The target was a head-tail adaptor protein from Streptomyces, or possibly one domain of it. Its site consisted of one face of a helix, the loop leading into that helix, and an adjacent strand. The binder was a nanobody of 124 residues. All complexes described here were modeled, and all binding outcomes were predicted from those models rather than measured.

Target sequence: MGTERVWAYRVEEPHGSHGWRPHGGPSHRWRGRVTTESRSEDAKYVAALVTTDLVTEWKVNGVSEQHVRVIVWAGEEGTGPEDAVFTLEIRPNVDGK

Starting nanobody: QVQLQESGGGLVQAGESLRLSCAASGGTSSLETMGWFRQAPGKEREFVASILPRINVYYAMDFVKGRFTISRDNSKNTLYLQMNSLKPEDTAVYYCAAAKRLSFSTDEEDFDYWGQGTQVTVSS

Predicted structure:
């Protein structure tokens, strides 16, 4: 028997000099909820799942890697990384070329 | 059935570089996470870095950022750890590890398969 938990997530992209905005615009679904059923499926699992789906969609659509952050909260969506349980920032690999 | 074999360890001087390799075989398509841990004498084994092979996304601890780089050769089922600017405190046995579970976990209990380890010794 597993432990059901709800996680909220939001993927964000840079906006302006120091800010962030939701990734994919208002019609995009890179924010939402994930329900997990086991203790091993925690915030780090949710972040990995969201990241995998995101990067897979980029590859399918021929989109280059983008600078984003994936934010995960326990329960309800919060304000940002300061009140999140896990945040991952993904930067495009910048070759020295 | 998954087997991991590390190589590339040895004795080096402080400031030098070393590249560790981990050859993976047997059922490797089932692996969702691969990474490196290390264990210094008298200390617990600690997470160094990992990669999600399907999408080539990596996660590393702060103490290695800027000095160590994890990478994977897609054609050879080989995981690498490039270690630059080595310090005596990097002296440890380095272990390759892998998991069937998808996660950014840094806990050794979440990794299913382990290599035998390779010794890295950095003299001052």
């Amino acid at each position: 028997m597993g432990t059901e938990r709800v996680w909220a997530y939001r993927v964000e992209e840079p906006h302006g000099s120091h800010g962030w905005r939701p990734h994919g615009g208002p019609s995009h679904r890179w924010r939402g909820r994930v329900t997990t059923e086991s203790r091993s499926e925690d915030a780090k699992y949710v972040a990995a799942l969201v990241t995998t789906d995101l990067v897979t969609e980029w590859k399918v659509n021929g989109v280059s890697e983008q600078h984003v952050r994936v934010i995960v909260w326990a329960g309800e969506e919060g304000t940002g990384p300061e009140d999140a349980v896990f945040t991952l920032e993904i930067r495009p690999n910048v070759d020295g070329k | 059935q998954v087997q991991l074999q590390e190589s590339g360890g040895g004795l080096v001087q402080a400031g030098e570089s070393l590249r560790l390799s981990c050859a993976a075989s047997g059922g490797t398509s089932s692996l969702e996470t691969m990474g490196w841990f290390r264990q210094a004498p008298g200390k617990e084994r600690e997470f160094v870095a990992s990669i999600l092979p399907r999408i080539n996304v990596y996660y590393a601890m702060d103490f290695v950022k800027g000095r160590f780089t994890i990478s994977r050769d897609n054609s050879k089922n080989t995981l690498y750890l490039q270690m630059n600017s080595l310090k005596p405190e990097d002296t440890a046995v380095y272990y390759c590890a892998a998991a069937k579970r998808l996660s950014f976990s840094t806990d050794e209990e979440d990794f299913d398969y382990w290599g035998q380890g390779t010794q890295v010794t950095v003299s001052s």

Residues are numbered sequentially along each chain, not by an antibody convention. In the nanobody's CDR2, R54 made a backbone hydrogen bond to target K59, I55 lay against target T51, T52 and V55, and V57 met target T51. In CDR3, R101 reached target S40, L102 covered target A48 and L49, and F104 sat between the helix and the strand. Each variant was made from the best design so far, called the parent, and compared with it. All substitutions were in the nanobody.

The first variant combined I55L and Y59Q in CDR2. I55 had rested on the target helix, while Y59 had only grazed target F86 and L88. The predicted effect was to reduce binding relative to the parent. The nanobody adopted a different pose, with L55 against target A48, F86 and L88 and Q59 making no lasting contact. Leucine branches farther from the backbone than isoleucine and may have fitted the original spot poorly, although the loss of the ring at 59 could also have been responsible.

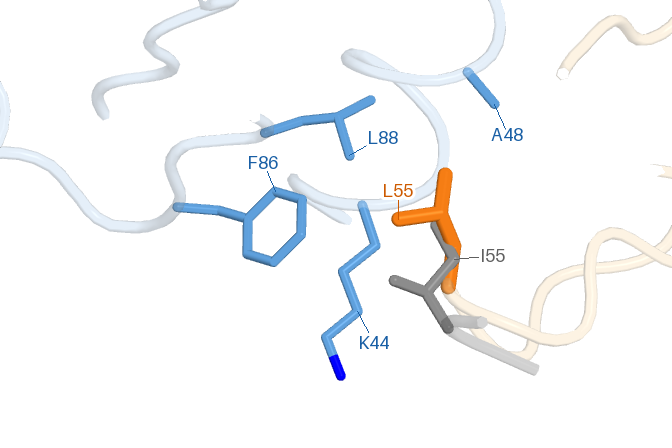
I55L near target K44, A48, F86 and L88, with the old binder laid onto the new pose; in close-ups the old side chain is gray, the new one orange and the target's residues blue. The close-ups each come from a single predicted structure, whose polar contacts are dashed; the description keeps to bonds found in a majority of the models.

The next variant carried L102P and T106S in CDR3, where L102 had covered target A48 and L49 and T106 had brushed target K44. In the model, it seemed to bind less strongly than the parent. P102 only skimmed target Y45, A48 and L49, and S106 stayed marginal, though nanobody R101 gained contact with Y45. Proline's short ring probably could not replace leucine's hydrophobic reach.

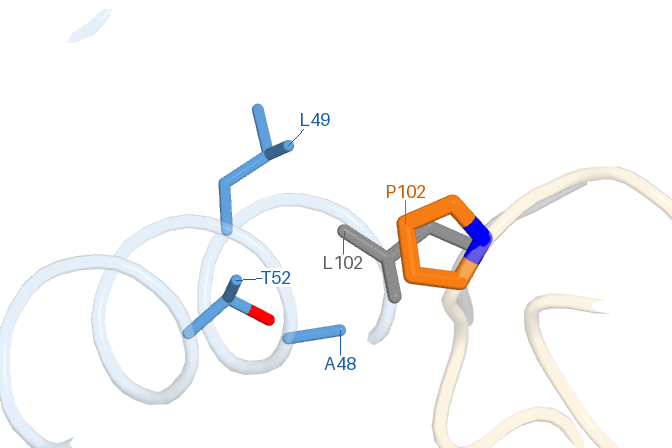
L102P beside target A48, L49 and T52.

S103P altered a CDR3 serine that lay lightly against target K44, Y45 and A48. With it in place, the target was predicted to be engaged far worse than by the parent, and no reliable binding arrangement emerged. Proline restricts the backbone, and here it may have distorted the loop just before F104.

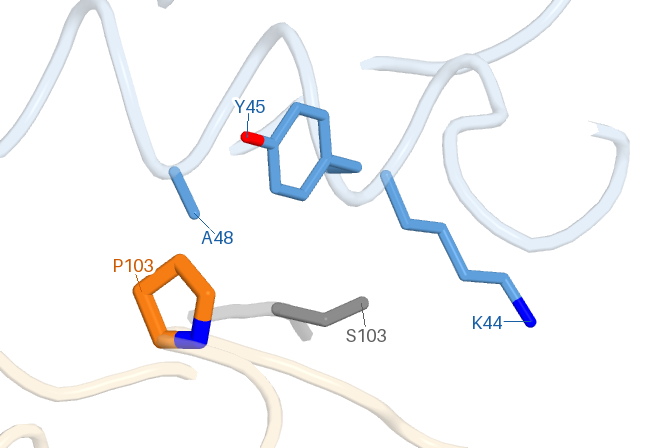
S103P with target K44, Y45 and A48.

F104L replaced the CDR3 ring that touched target A47, A48, T51, F86 and L88, at a position whose backbone hydrogen-bonded to that of target K44. The modeled complex appeared far less stable than the parent's. The pose shifted, and L104 lost both T51 and the hydrogen bond, while nanobody R54 lost its bond to target K59. New contacts, including a salt bridge from nanobody D107 to target K44, did not compensate. Hydrophobicity alone was apparently insufficient without the ring's size and flat shape.

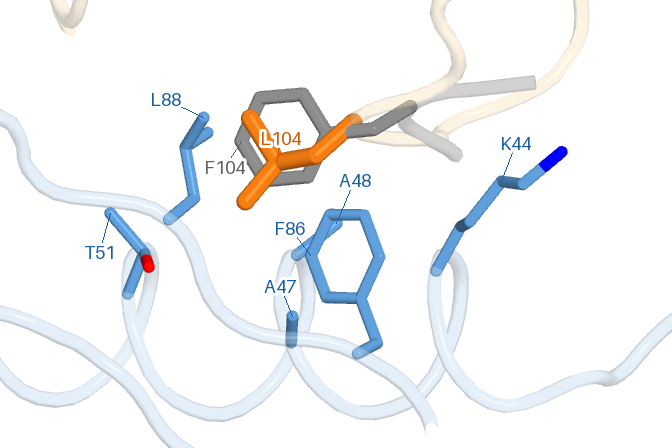
F104L among target K44, A47, A48, T51, F86 and L88.

S103Y put an aromatic ring in place of the serine skirting target K44, Y45 and A48. Its computed effect was to reduce binding sharply, and the nanobody could not be placed with any certainty. So close to the helix, there was probably little room for a large side chain.

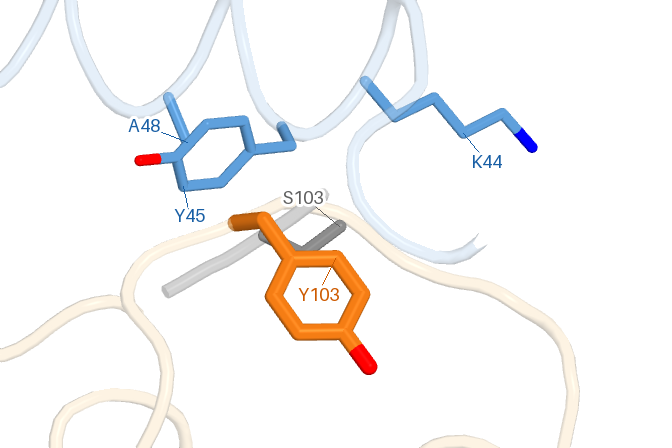
S103Y near target K44, Y45 and A48, with the variant laid onto the earlier design's pose.

Y59W and F104E together changed the tyrosine at the edge of target F86 and L88 and the phenylalanine between helix and strand. This variant was predicted to bind far less strongly than the parent, and it had no dependable pose. Burying a carboxylate among largely nonpolar groups is costly, which offered a likely explanation, though the tryptophan's share was unknown.

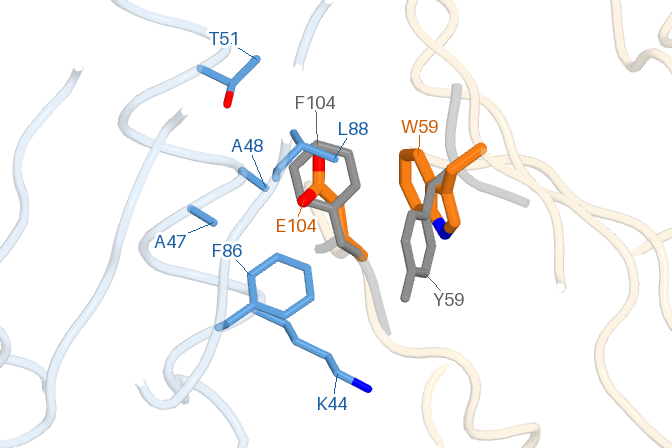
F104E and Y59W with target K44, A47, A48, T51, F86 and L88, the variant laid onto the earlier design's pose.

L102W and F104T exchanged the leucine over target A48 and L49 and the ring that reached target F86 and L88. The predicted engagement was far worse than the parent's, with no trustworthy complex. Threonine may have left the phenylalanine's space underfilled, and tryptophan may have crowded the helix.

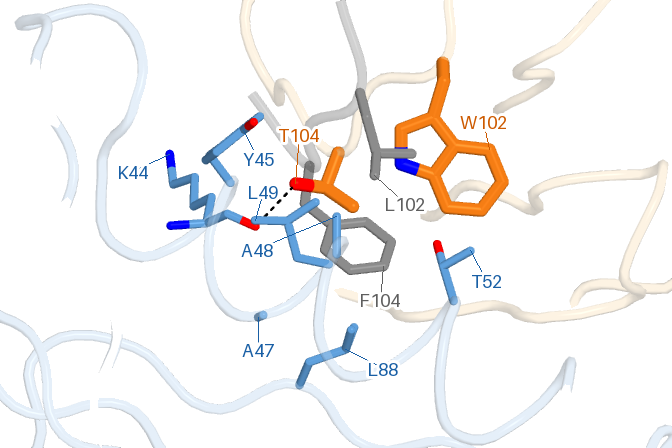
F104T and L102W near target K44, Y45, A47, A48, L49, T52 and L88.

F104Y added just a hydroxyl to the ring lodged among target A47, A48, T51, F86 and L88. The computed complex appeared far less stable than the parent's, and its geometry was uncertain. Aromatic character was therefore not enough. The hydroxyl presumably lacked either space or a hydrogen-bonding partner.

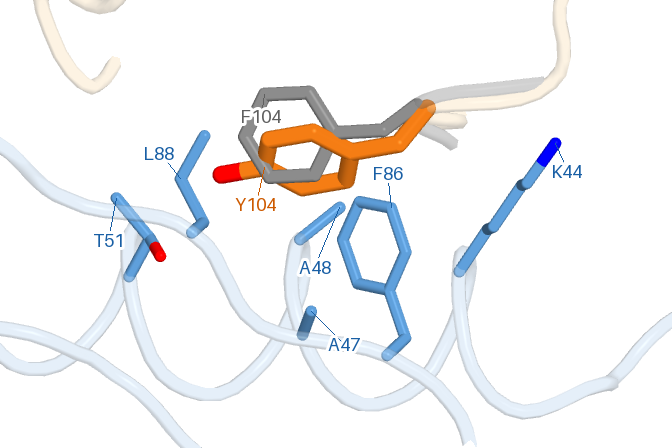
F104Y among target K44, A47, A48, T51, F86 and L88, with the variant laid onto the earlier design's pose.

R54Y and R101H replaced two arginines, the first linked to target K59 by a backbone hydrogen bond, the second lying on target S40 and bonding to its backbone. The pair greatly reduced predicted binding. Neither new residue kept a consistent contact with the target, suggesting that both ends of the interface had lost their hold.

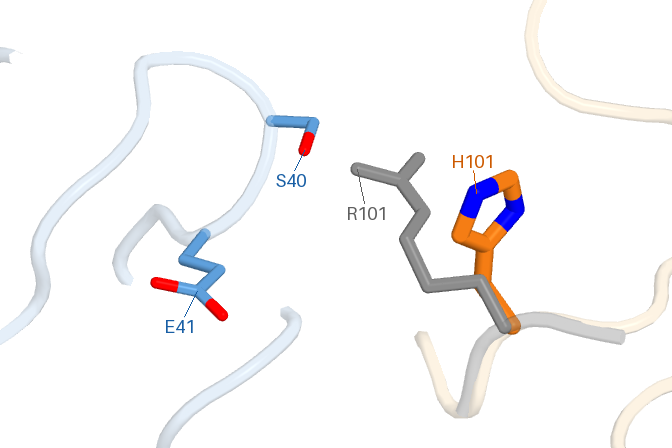
R101H beside target S40 and E41.

S103T and F104L changed neighboring CDR3 residues, the serine near target K44, Y45 and A48 and the ring spanning helix and strand. The model indicated far weaker binding than the parent's and gave no credible pose. F104L had been very unfavorable alone, and threonine evidently did not rescue it.

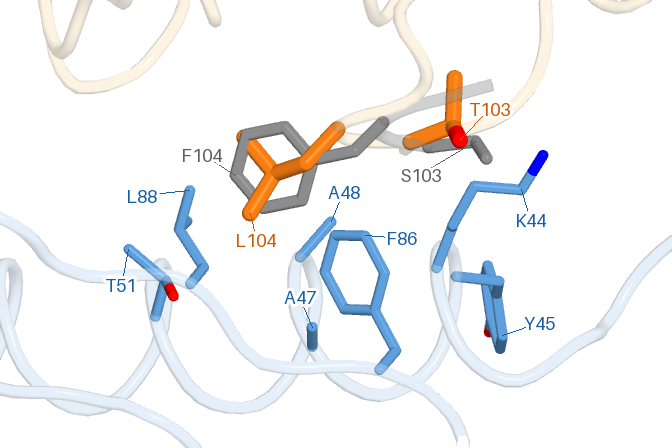
F104L and S103T with target K44, Y45, A47, A48, T51, F86 and L88.

Y59D and R101G removed a ring bordering target F86 and L88 and the side chain bonded to target S40. With both in place, the target was predicted to be engaged worse than by the parent. D59 rested against target L88, but G101 had no stable contact. Nanobody R54 also lost its bond to target K59, and F104 lost target T51. Glycine's flexibility or a charge beside the nonpolar strand could have loosened the fit.

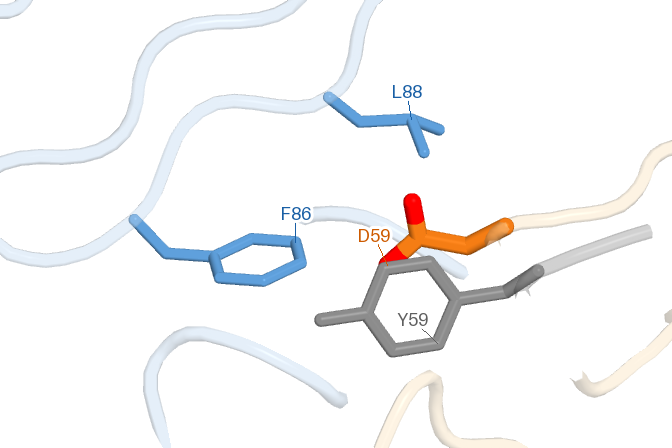
Y59D next to target F86 and L88.

L52F and R101N enlarged a CDR2 leucine that grazed target A48 and T52 and shortened the arginine at target S40. The modeled complex appeared far less stable than the parent's, with no well-defined placement. Phenylalanine may have been too bulky against the helix, or asparagine too short to reach the target loop.

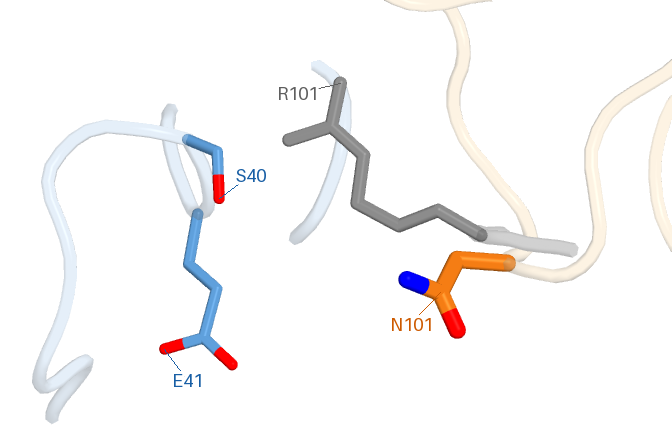
R101N near target S40 and E41, with the variant laid onto the earlier design's pose.

S103A and F104L trimmed the serine bordering target K44, Y45 and A48 and again replaced the ring beside it. The predicted result was a large reduction in binding, without a reliable pose. Because the leucine was already damaging, this revealed little about alanine itself.

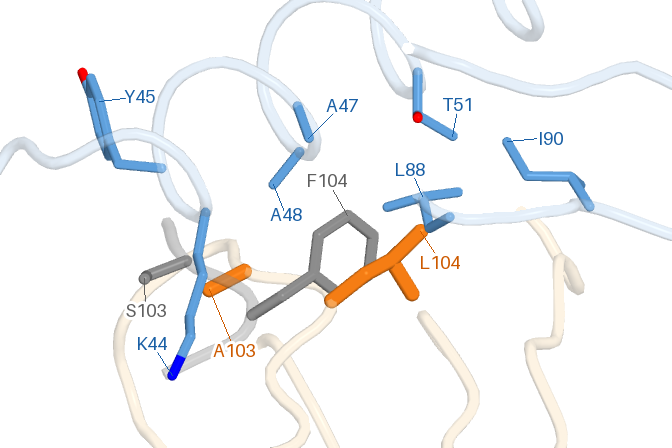
F104L and S103A with target K44, Y45, A47, A48, T51, L88 and I90.

R54Q and F104D altered the residue bonded to target K59 and the ring between helix and strand. This variant was expected to bind far less strongly than the parent, and the model settled on no arrangement. Aspartate, like glutamate, was probably a poor match for the nonpolar surroundings, while the glutamine's contribution could not be separated.

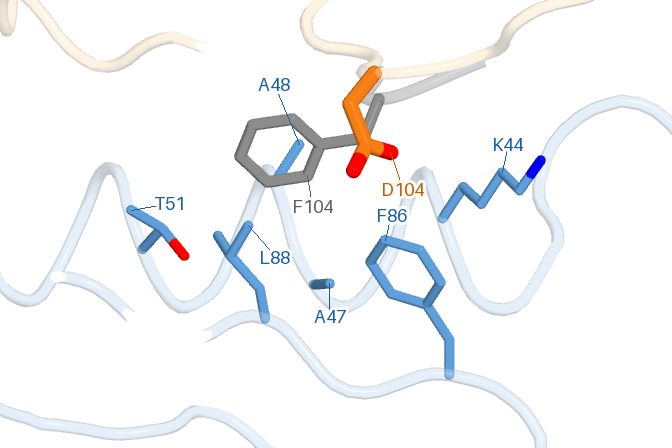
F104D among target K44, A47, A48, T51, F86 and L88, with the variant laid onto the earlier design's pose.

I55V shortened by one carbon the CDR2 side chain on target T51, T52 and V55. With it in place, the target was predicted to be engaged better than by the parent. The new valine kept target T52 and V55 but gave up T51. Valine retains isoleucine's branching next to the backbone, unlike the leucine tried earlier, and its smaller size may have let the loop seat more comfortably. This variant became the parent.

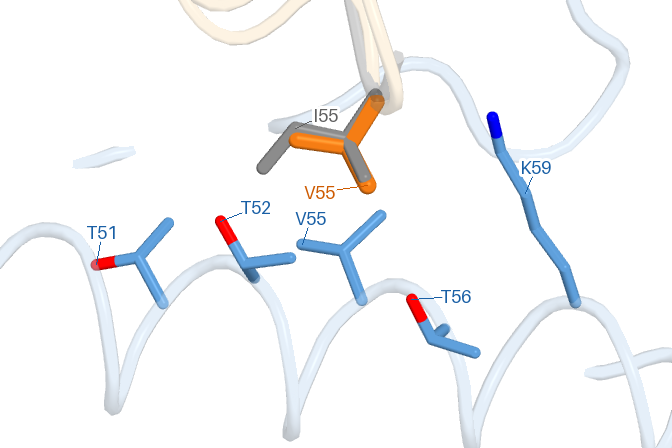
I55V beside target T51, T52, V55, T56 and K59.

Y59R and L102E introduced charges at the tyrosine, which now lay firmly on target F86 and L88, and at the leucine over target A48 and L49. The computed complex appeared far less stable than the new parent's and had no dependable geometry. Both residues had faced hydrophobic surfaces, which probably could not repay the cost of stripping water from charged groups.

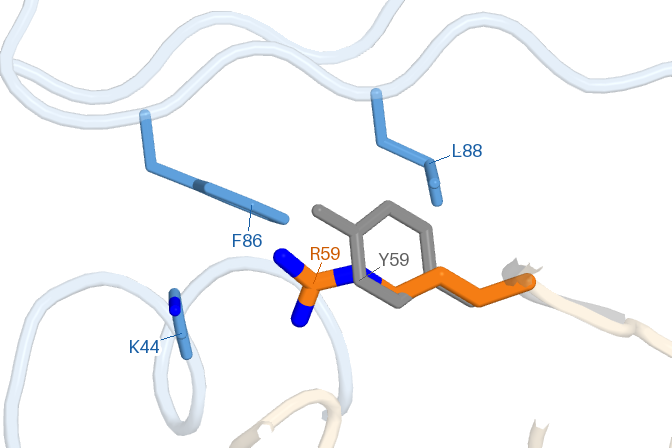
Y59R near target K44, F86 and L88, with the variant laid onto the earlier design's pose.

V57L and S105G changed the CDR2 valine on target T51 and a CDR3 serine that brushed target K44. Their predicted effect was to reduce binding. L57 only skimmed target T51 and I90, and G105 remained peripheral. Nanobody L52 lost target A48 and Y59 lost target F86, although other contacts formed, including a salt bridge from nanobody D107 to target K44. The longer leucine may have displaced CDR2, or the glycine may have loosened CDR3.

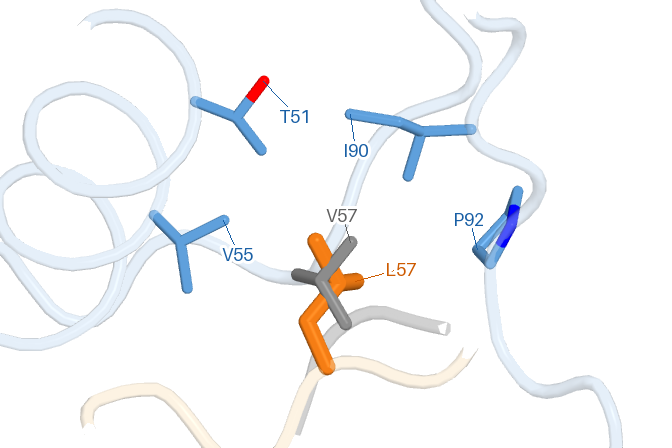
V57L near target T51, V55, I90 and P92.

T33V in CDR1 and P53L in CDR2 replaced residues that had no persistent contact with the target. In the model, this variant seemed to bind more strongly than the parent. Neither new residue made lasting contact either, so the contacts did not explain the gain, though an effect on loop shape was possible. Both substitutions were carried forward.

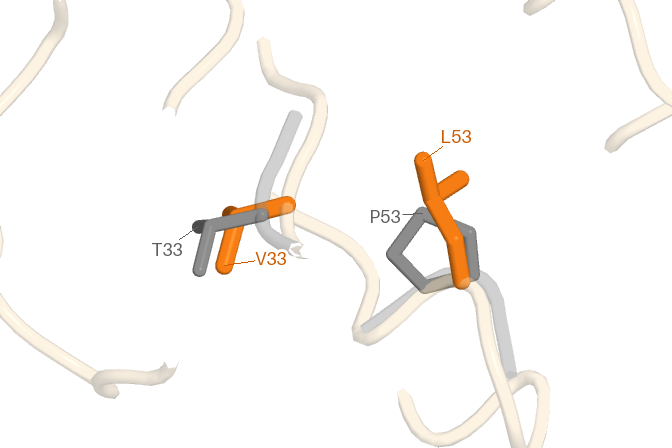
T33V and P53L, with no target residue close enough to be drawn.

Y58S and R101F changed a CDR2 tyrosine with no regular target contact and the CDR3 arginine, which by now only grazed target S40. With them in place, the target was predicted to be engaged better than by the parent. F101 lay against target S40, E41 and Y45, and S58 lightly touched target L88, while nanobody L102 lost target L49. The phenyl ring plausibly supplied a broad nonpolar surface that histidine, glycine and asparagine had not, although its effect was not isolated from Y58S. Both substitutions were kept.

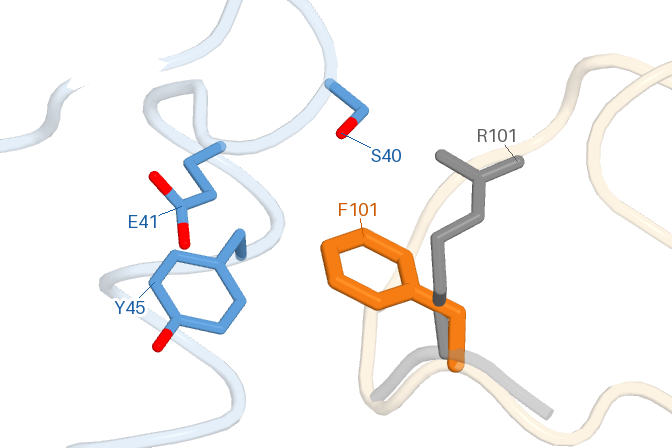
R101F beside target S40, E41 and Y45.

That variant was the best overall, with T33V, P53L, I55V, Y58S and R101F. Its interface was modeled with confidence, and its predicted binding was far better than that of the starting nanobody.

Final nanobody: QVQLQESGGGLVQAGESLRLSCAASGGTSSLEVMGWFRQAPGKEREFVASILLRVNVSYAMDFVKGRFTISRDNSKNTLYLQMNSLKPEDTAVYYCAAAKFLSFSTDEEDFDYWGQGTQVTVSS

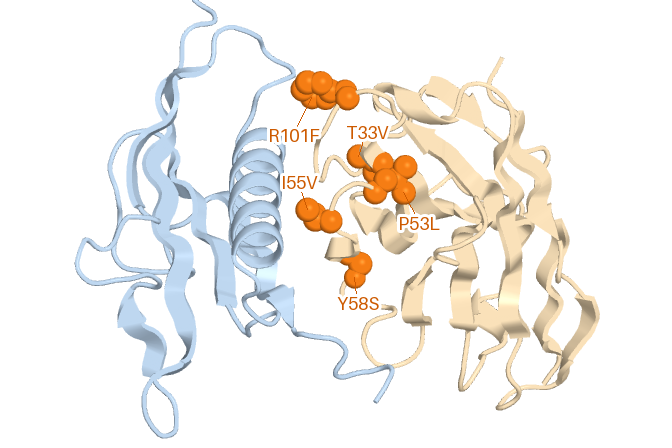
The whole final complex, with the target pale blue, the binder pale orange and the side chains that differ from the start as orange spheres.

Against this target, the predictions favored a largely hydrophobic interface of closely fitted side chains. At its center was nanobody F104, bridging target A47, A48 and T51 on the helix and F86 and L88 on the strand, with its backbone bonded to target K44. Every variant that replaced it fared far worse, even with leucine or tyrosine as the only change. Beside it, the models favored keeping the small serine at 103 and leucine at 102 over target A48. Phenylalanine at 101, against target S40, E41 and Y45, was favored in combination with serine at 58.

In CDR2, the predictions favored compact aliphatic residues along the helix: leucine at 52 on target A48 and T51, valine at 55 on target T52 and V55, and valine at 57 on target T51 and I90. Tyrosine at 59 covered target F86 and L88. Only position 55 in this loop was tested alone, so the other preferences were less certain. The models argued against proline or bulk at 103 and, from paired substitutions, against charges facing the nonpolar patch. A new salt bridge to target K44 never made up for disturbed hydrophobic contacts.